Editing a Nanobody Against a Transcriptional Regulator

The target is a transcriptional regulator, possibly just one domain of it, with this sequence: MCVQSDIYTNKRNKKQKKRSKKKMKKETLKQLEIETKACKHYAERAREKAKEGNISAAIDLLDIAQTAKTCADRAHEELWKVTNGKLNDKEFKTFAEAETLNAAIQKAYQAIKAARK

The binder is a nanobody (VHH), which starts as: EVQLVESGGGLVQPGGSLRLSCAASGVTLRYGLMGWFRQAPGKGREFVATHLSTDSGDRTNYADSVKGRFTISRDNAGNSVYLQMNSLRAEDTAVYYCLFSPFRGKYFRANSGYWGQGTQVTVSS

Predicted complex (target, then binder):
């Protein structure tokens, strides 16, 4: 065997490390996109059900939206971490959009509260 | 106490212009995500124009629907952020909200942003 196998191994490890970081950023961005959309979708549906007077369905849908928000919040913070605050344009847009999730949850909650009165 | 107060909304005809202002008190608009979001009746709140400020530099991004028509700017001395809105369309009708989400050093914490109460923009012929 060649004494230079360590050099080759180091080159492969550098390549694997670079690919792994790129994969992590893609996975984190995709997770944030999915959970943000789910949170907004289910919060909107909860508002609709509350306005129809279906409080039980509205509560169930809000719980689903809150679970999605919990996952989105984790991905939101992780995206900042894995990019070291250097967001590309798509990441920046997704990062900014995720700031709207509390507003969506609050609107659904207030609709349910109003319907119960 | 931290407050963001939006102003400059109103009723305008299509093709018109408005300039929105967001004045902050109780916090300095420095490093963080700051800018403008809007919410039309029956719709979710959506991204319009944001400015990202970090120790590595500043960047600006716009929603595709407003690119070339809207311009975000800031005044550090006046602790304010602005949105110049030109060539307004009916679909721009919404309540416009100012956001500031500060960074704490290298860390970002979800749900740490401050929102204003909103200013109504109505574009109607």

The site on the target is mostly helical. It combines the aromatic Trp80, Phe92 and Phe95 with charged residues such as Asp73, Glu77, Asp89, Lys93 and Glu99, and it includes a loop from Gly85 to Asn88. Numbering runs sequentially along each chain, without an antibody scheme. All structures and binding effects here come from computational prediction, not laboratory measurement.

1. Do aspartate in place of Thr50, serine in place of Thr54 and lysine in place of Arg109 disrupt the binder's association with the target? Yes, the predicted association is severely disrupted. In the starting design's CDR2, Thr50 rests against target Phe92 and Thr54 against target Trp80, while Arg109 in CDR3 grazes target Glu77. The variant has no reliably modelled placement. A charge beside an aromatic ring may be costly, but no edit can be blamed alone.

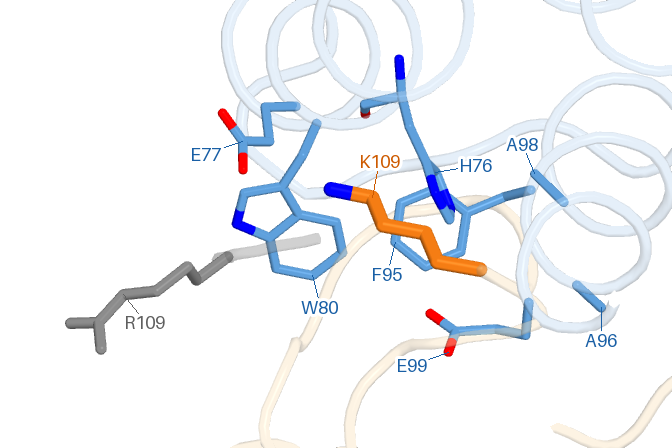
Lysine in place of Arg109, overlaid on the earlier pose, with the old side chain gray, the new one orange, and target residues including Glu77 and Trp80 blue. Here and below, any dashes link polar atoms that lie close in one sampled model; a bond that most other predictions lack is treated as absent in the text.

2. Say what isoleucine in place of Arg59 does to the interaction with the target. It greatly loosens the predicted interaction. This CDR2 arginine forms a salt bridge with target Asp89, hydrogen-bonds to the backbone of target Leu87 and lies against target Phe92. Isoleucine can supply neither polar contact, which probably explains why the model finds no convincing fit.

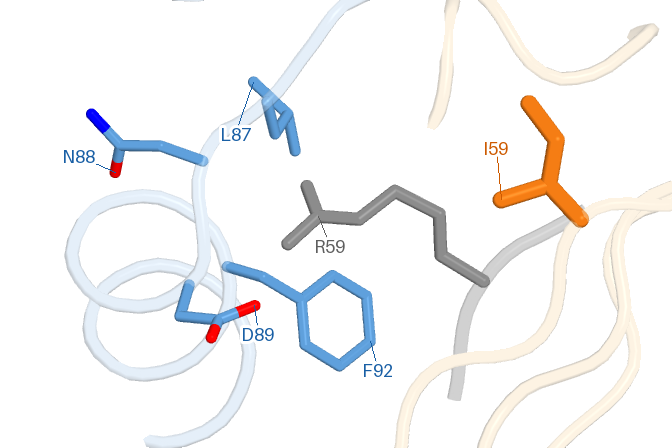
Isoleucine in place of Arg59, with target Leu87, Asn88, Asp89 and Phe92.

3. How would valine in place of Thr54 change the interaction with the target? It is predicted to weaken it sharply. Thr54 sits against target Trp80, and valine keeps nearly the same shape while exchanging a hydroxyl for a methyl. Even so, the binder's placement becomes uncertain, a result that the old contact does not explain.

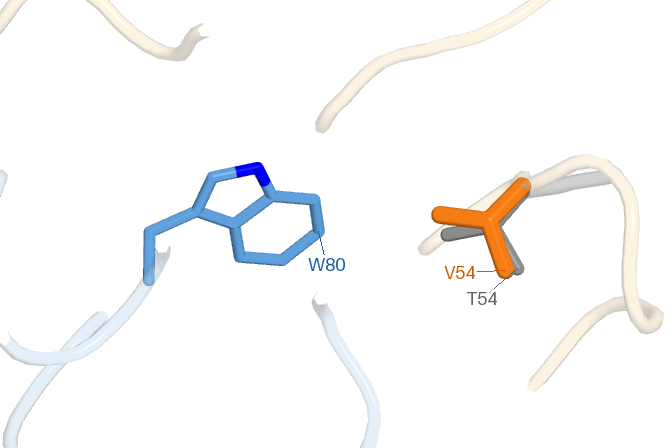
Valine in place of Thr54, with target Trp80.

4. Does serine in place of Gly57 disrupt the association? No, the model predicts that association is promoted. Neither residue makes a lasting target contact from this CDR2 position, so contacts offer no explanation. Serine is less flexible than glycine and may steady the loop that carries binder Arg59. This variant becomes the best design so far, and later steps build on it.

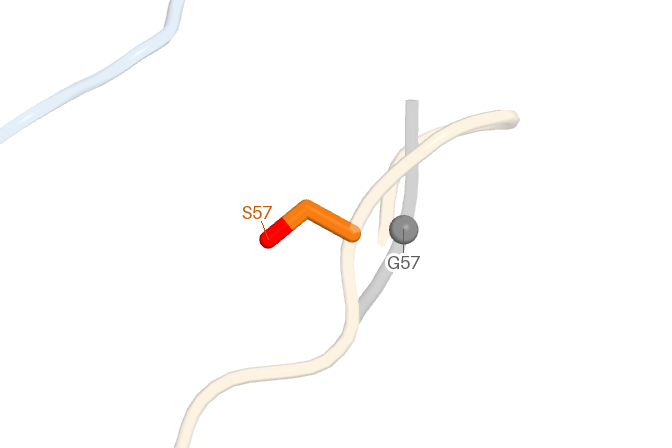
Serine in place of Gly57, with no target residue near enough to draw.

5. Say what arginine in place of Phe108 does to the interaction. It loosens the modelled interaction drastically. This CDR3 ring nestles among the target's His76, Glu77, Trp80 and Phe95, and with arginine no dependable complex emerges. Despite the nearby glutamate, the largely aromatic patch seems to suit a flat, nonpolar ring better than a flexible, charged chain.

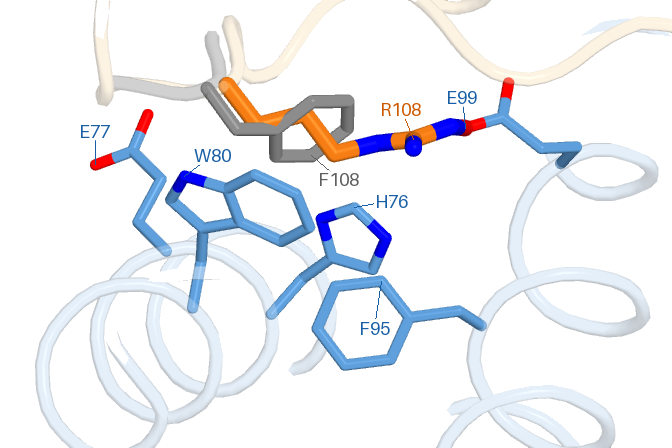
Arginine in place of Phe108, with target His76, Glu77, Trp80, Phe95 and Glu99.

6. How would tyrosine in place of Arg59 change the interaction? It would be expected to weaken it greatly. In the best design so far, Arg59 keeps its earlier contacts and also leans on target Asn88. Tyrosine offers a ring and a hydroxyl, yet the model cannot settle on a placement. Like isoleucine, it lacks the charge to pair with target Asp89, suggesting that the salt bridge matters.

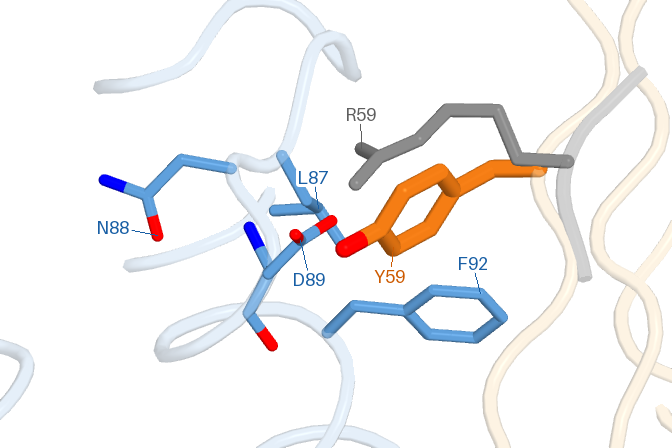
Tyrosine in place of Arg59, overlaid on the earlier pose, with target Leu87, Asn88, Asp89 and Phe92.

7. Does asparagine in place of Leu99 disrupt the association? Yes, the computed association suffers badly. The binder's Leu99, in CDR3, lies against the target's Glu99, while the asparagine variant has no trustworthy fit. Glutamate has a nonpolar stem as well as a charged tip, and leucine may cover it better than a polar amide can.

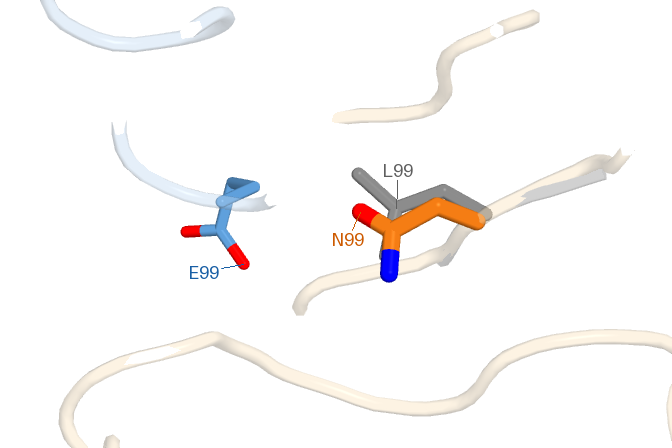
Asparagine in place of binder Leu99, overlaid on the earlier pose, with target Glu99.

8. Say what isoleucine in place of Leu33 does to the interaction. It loosens the predicted interaction severely. From CDR1, Leu33 fits against Phe92, Phe95, Ala96 and Glu99 along a target helix. Isoleucine is the same size and also hydrophobic, but leaves the complex poorly defined. It branches closer to the backbone, so exact shape appears to count here.

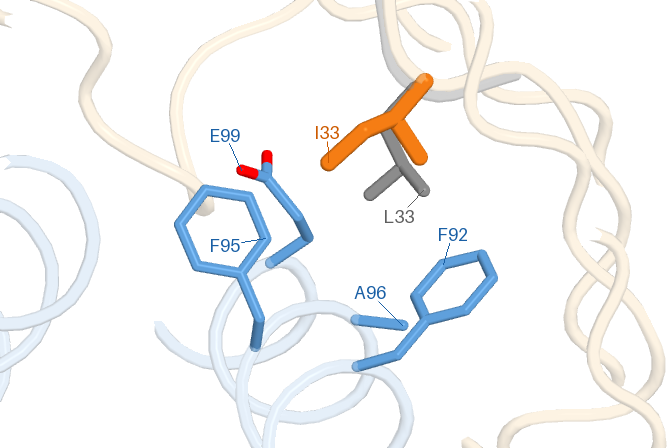
Isoleucine in place of Leu33, overlaid on the earlier pose, with target Phe92, Phe95, Ala96 and Glu99.

9. How would glycine in place of Ala110 change the interaction? In the model, it weakens it greatly. This CDR3 alanine touches target Asp73 and Glu77, and its backbone hydrogen-bonds to the latter. The glycine variant cannot be placed with assurance. Losing the methyl may both remove packing and free the backbone to stray from that bond.

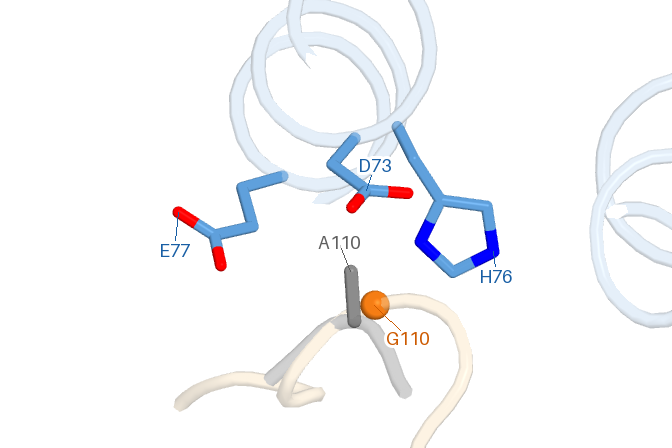
Glycine in place of Ala110, with target Asp73, His76 and Glu77.

10. Does serine in place of Ala110 disrupt the association? Yes, a large disruption is predicted. Serine still touches target Asp73 and gains hydrogen bonds to it and to target His76. However, alanine's contacts with target Glu77 disappear, and binder Trp115 parts from target Thr100. The new bonds apparently fail to repay the lost fit.

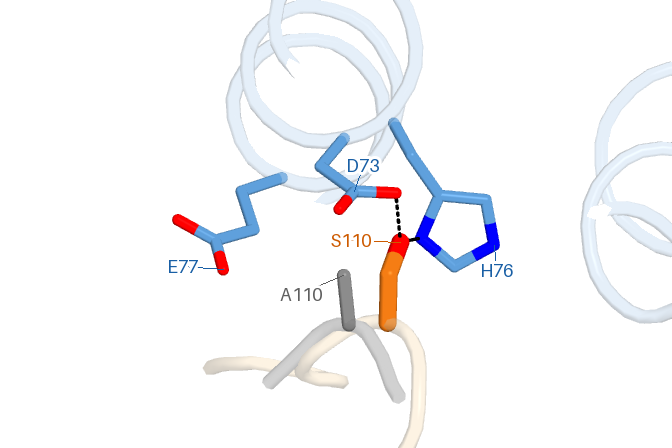
Serine in place of Ala110, with target Asp73, His76 and Glu77.

11. Say what glycine in place of Leu33 does to the interaction. It makes the computed interaction far looser. Glycine removes the side chain that meets the target helix around Phe92 and Phe95, and no clear binding arrangement remains. Together with step 8, this suggests a need for both leucine's bulk and its shape.

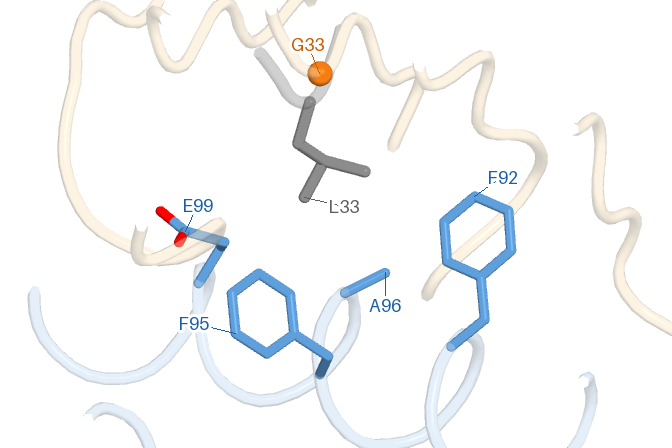
Glycine in place of Leu33, overlaid on the earlier pose, with target Phe92, Phe95, Ala96 and Glu99.

12. How would valine in place of Tyr107 change the interaction? It is predicted to strengthen it. Both residues only brush target Trp80, so the contacts leave the gain unexplained. Valine may favor a CDR3 shape that presents the neighboring Lys106 and Phe108 to the target. Val107 joins Ser57 in the best design so far.

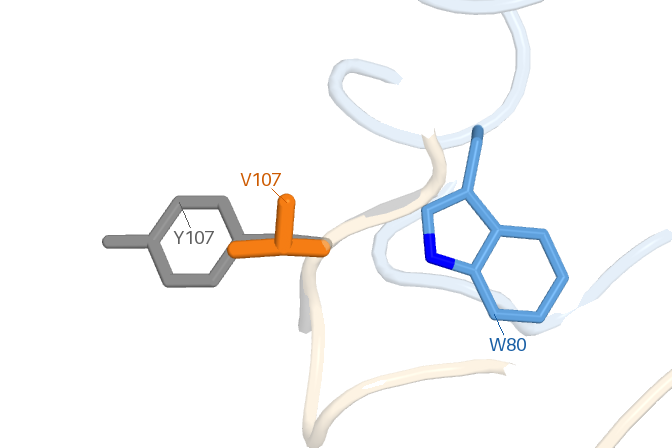
Valine in place of Tyr107, with target Trp80.

13. Do serine in place of Lys106, tyrosine in place of Phe108 and arginine in place of Asn111 disrupt the association? Yes, the modelled association is heavily disrupted. Before these CDR3 edits, Lys106 has a backbone hydrogen bond with target Trp80, Phe108 occupies the aromatic patch, and Asn111 hydrogen-bonds to target Lys69 and Asp73. Afterward, no reliable fit is found. Tyrosine might crowd the patch, or arginine might repel target Lys69, but their effects cannot be separated.

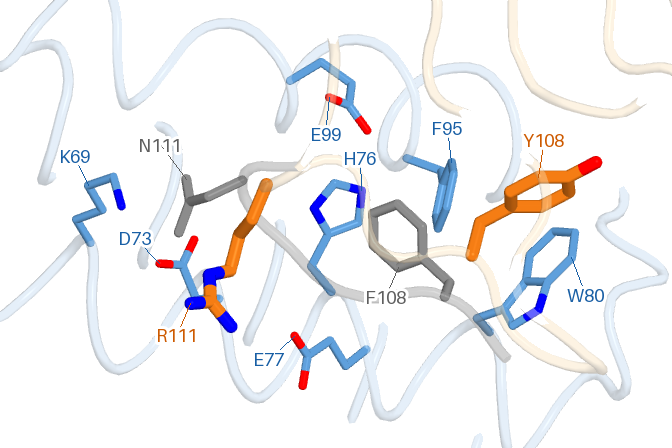
Tyrosine in place of Phe108 and arginine in place of Asn111, overlaid on the earlier pose, with target residues including Lys69, Asp73, Trp80 and Phe95.

14. Say what valine in place of Ser101, tyrosine in place of Phe108 and glycine in place of Ala110 do to the interaction. They loosen the predicted interaction greatly, leaving the new contacts uncertain. Ser101 in CDR3 hydrogen-bonds to target Glu99, which valine's side chain cannot do. However, Gly110 alone causes a large setback in step 9, so this result says little about the other two edits.

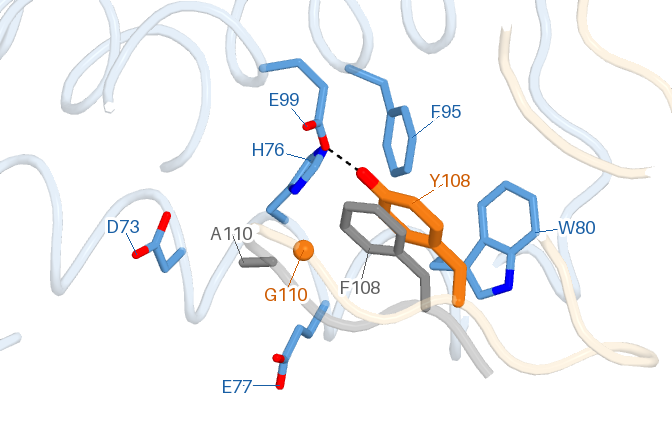
Tyrosine in place of Phe108 and glycine in place of Ala110, with target residues including Asp73, Glu77, Trp80 and Phe95.

15. How would arginine in place of Ser56, threonine in place of Ser101 and leucine in place of Phe103 change the interaction? They are predicted to strengthen it, and all three are kept. In CDR3, Thr101 preserves the hydrogen bond to target Glu99, Leu103 takes over the contact with target Trp80, and Phe108 gains contact with target Glu99. In CDR2, Ser56 hardly reaches target Lys86, whereas Arg56 brings a like charge close to it, which is normally unfavorable. Better CDR3 packing may outweigh that, but no single edit earns the credit.

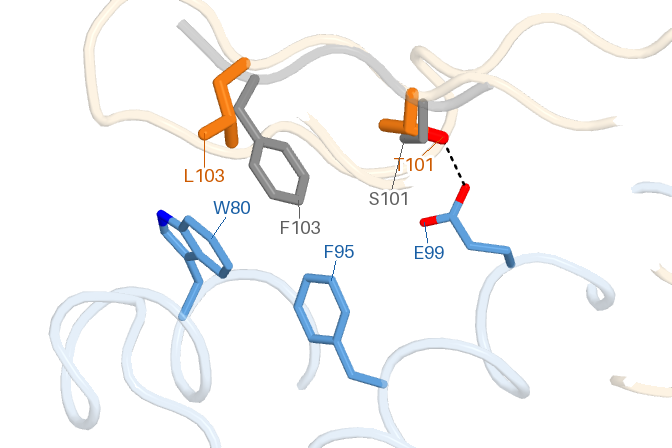
Leucine in place of Phe103 and threonine in place of Ser101, with target Trp80, Phe95 and Glu99.

The best design overall carries Arg56, Ser57, Thr101, Leu103 and Val107. It is predicted to be far better than the start, with a confidently modelled interface. Its sequence is: EVQLVESGGGLVQPGGSLRLSCAASGVTLRYGLMGWFRQAPGKGREFVATHLSTDRSDRTNYADSVKGRFTISRDNAGNSVYLQMNSLRAEDTAVYYCLFTPLRGKVFRANSGYWGQGTQVTVSS

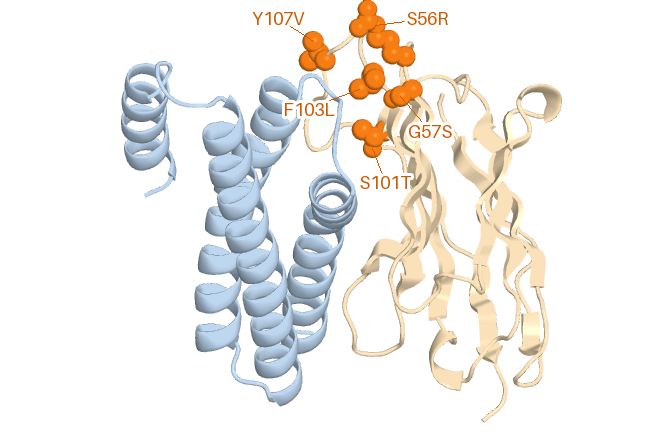
The whole final complex, with the target pale blue, the binder pale orange and side chains that differ from the start as orange spheres.

For this target, the predictions favor closely fitted nonpolar side chains on the aromatic surface: leucine at binder position 33 against target Phe92 and Phe95, and phenylalanine at binder position 108 beside target Trp80. They also favor binder Arg59 for pairing with target Asp89, binder Ala110 against target Asp73 and Glu77, and binder Thr54 beside target Trp80. Target Glu99 is met by binder Leu99 and a hydroxyl-bearing residue at binder position 101.

In the binder, the predictions argue against removing the charge at 59, adding charge at 108, putting a polar amide at 99, reshaping or removing the side chain at 33, and even small changes at 110. Predicted gains come from positions with little direct contact, such as 57 and 107, and from a combined change that preserves the existing hydrogen bonding and packing.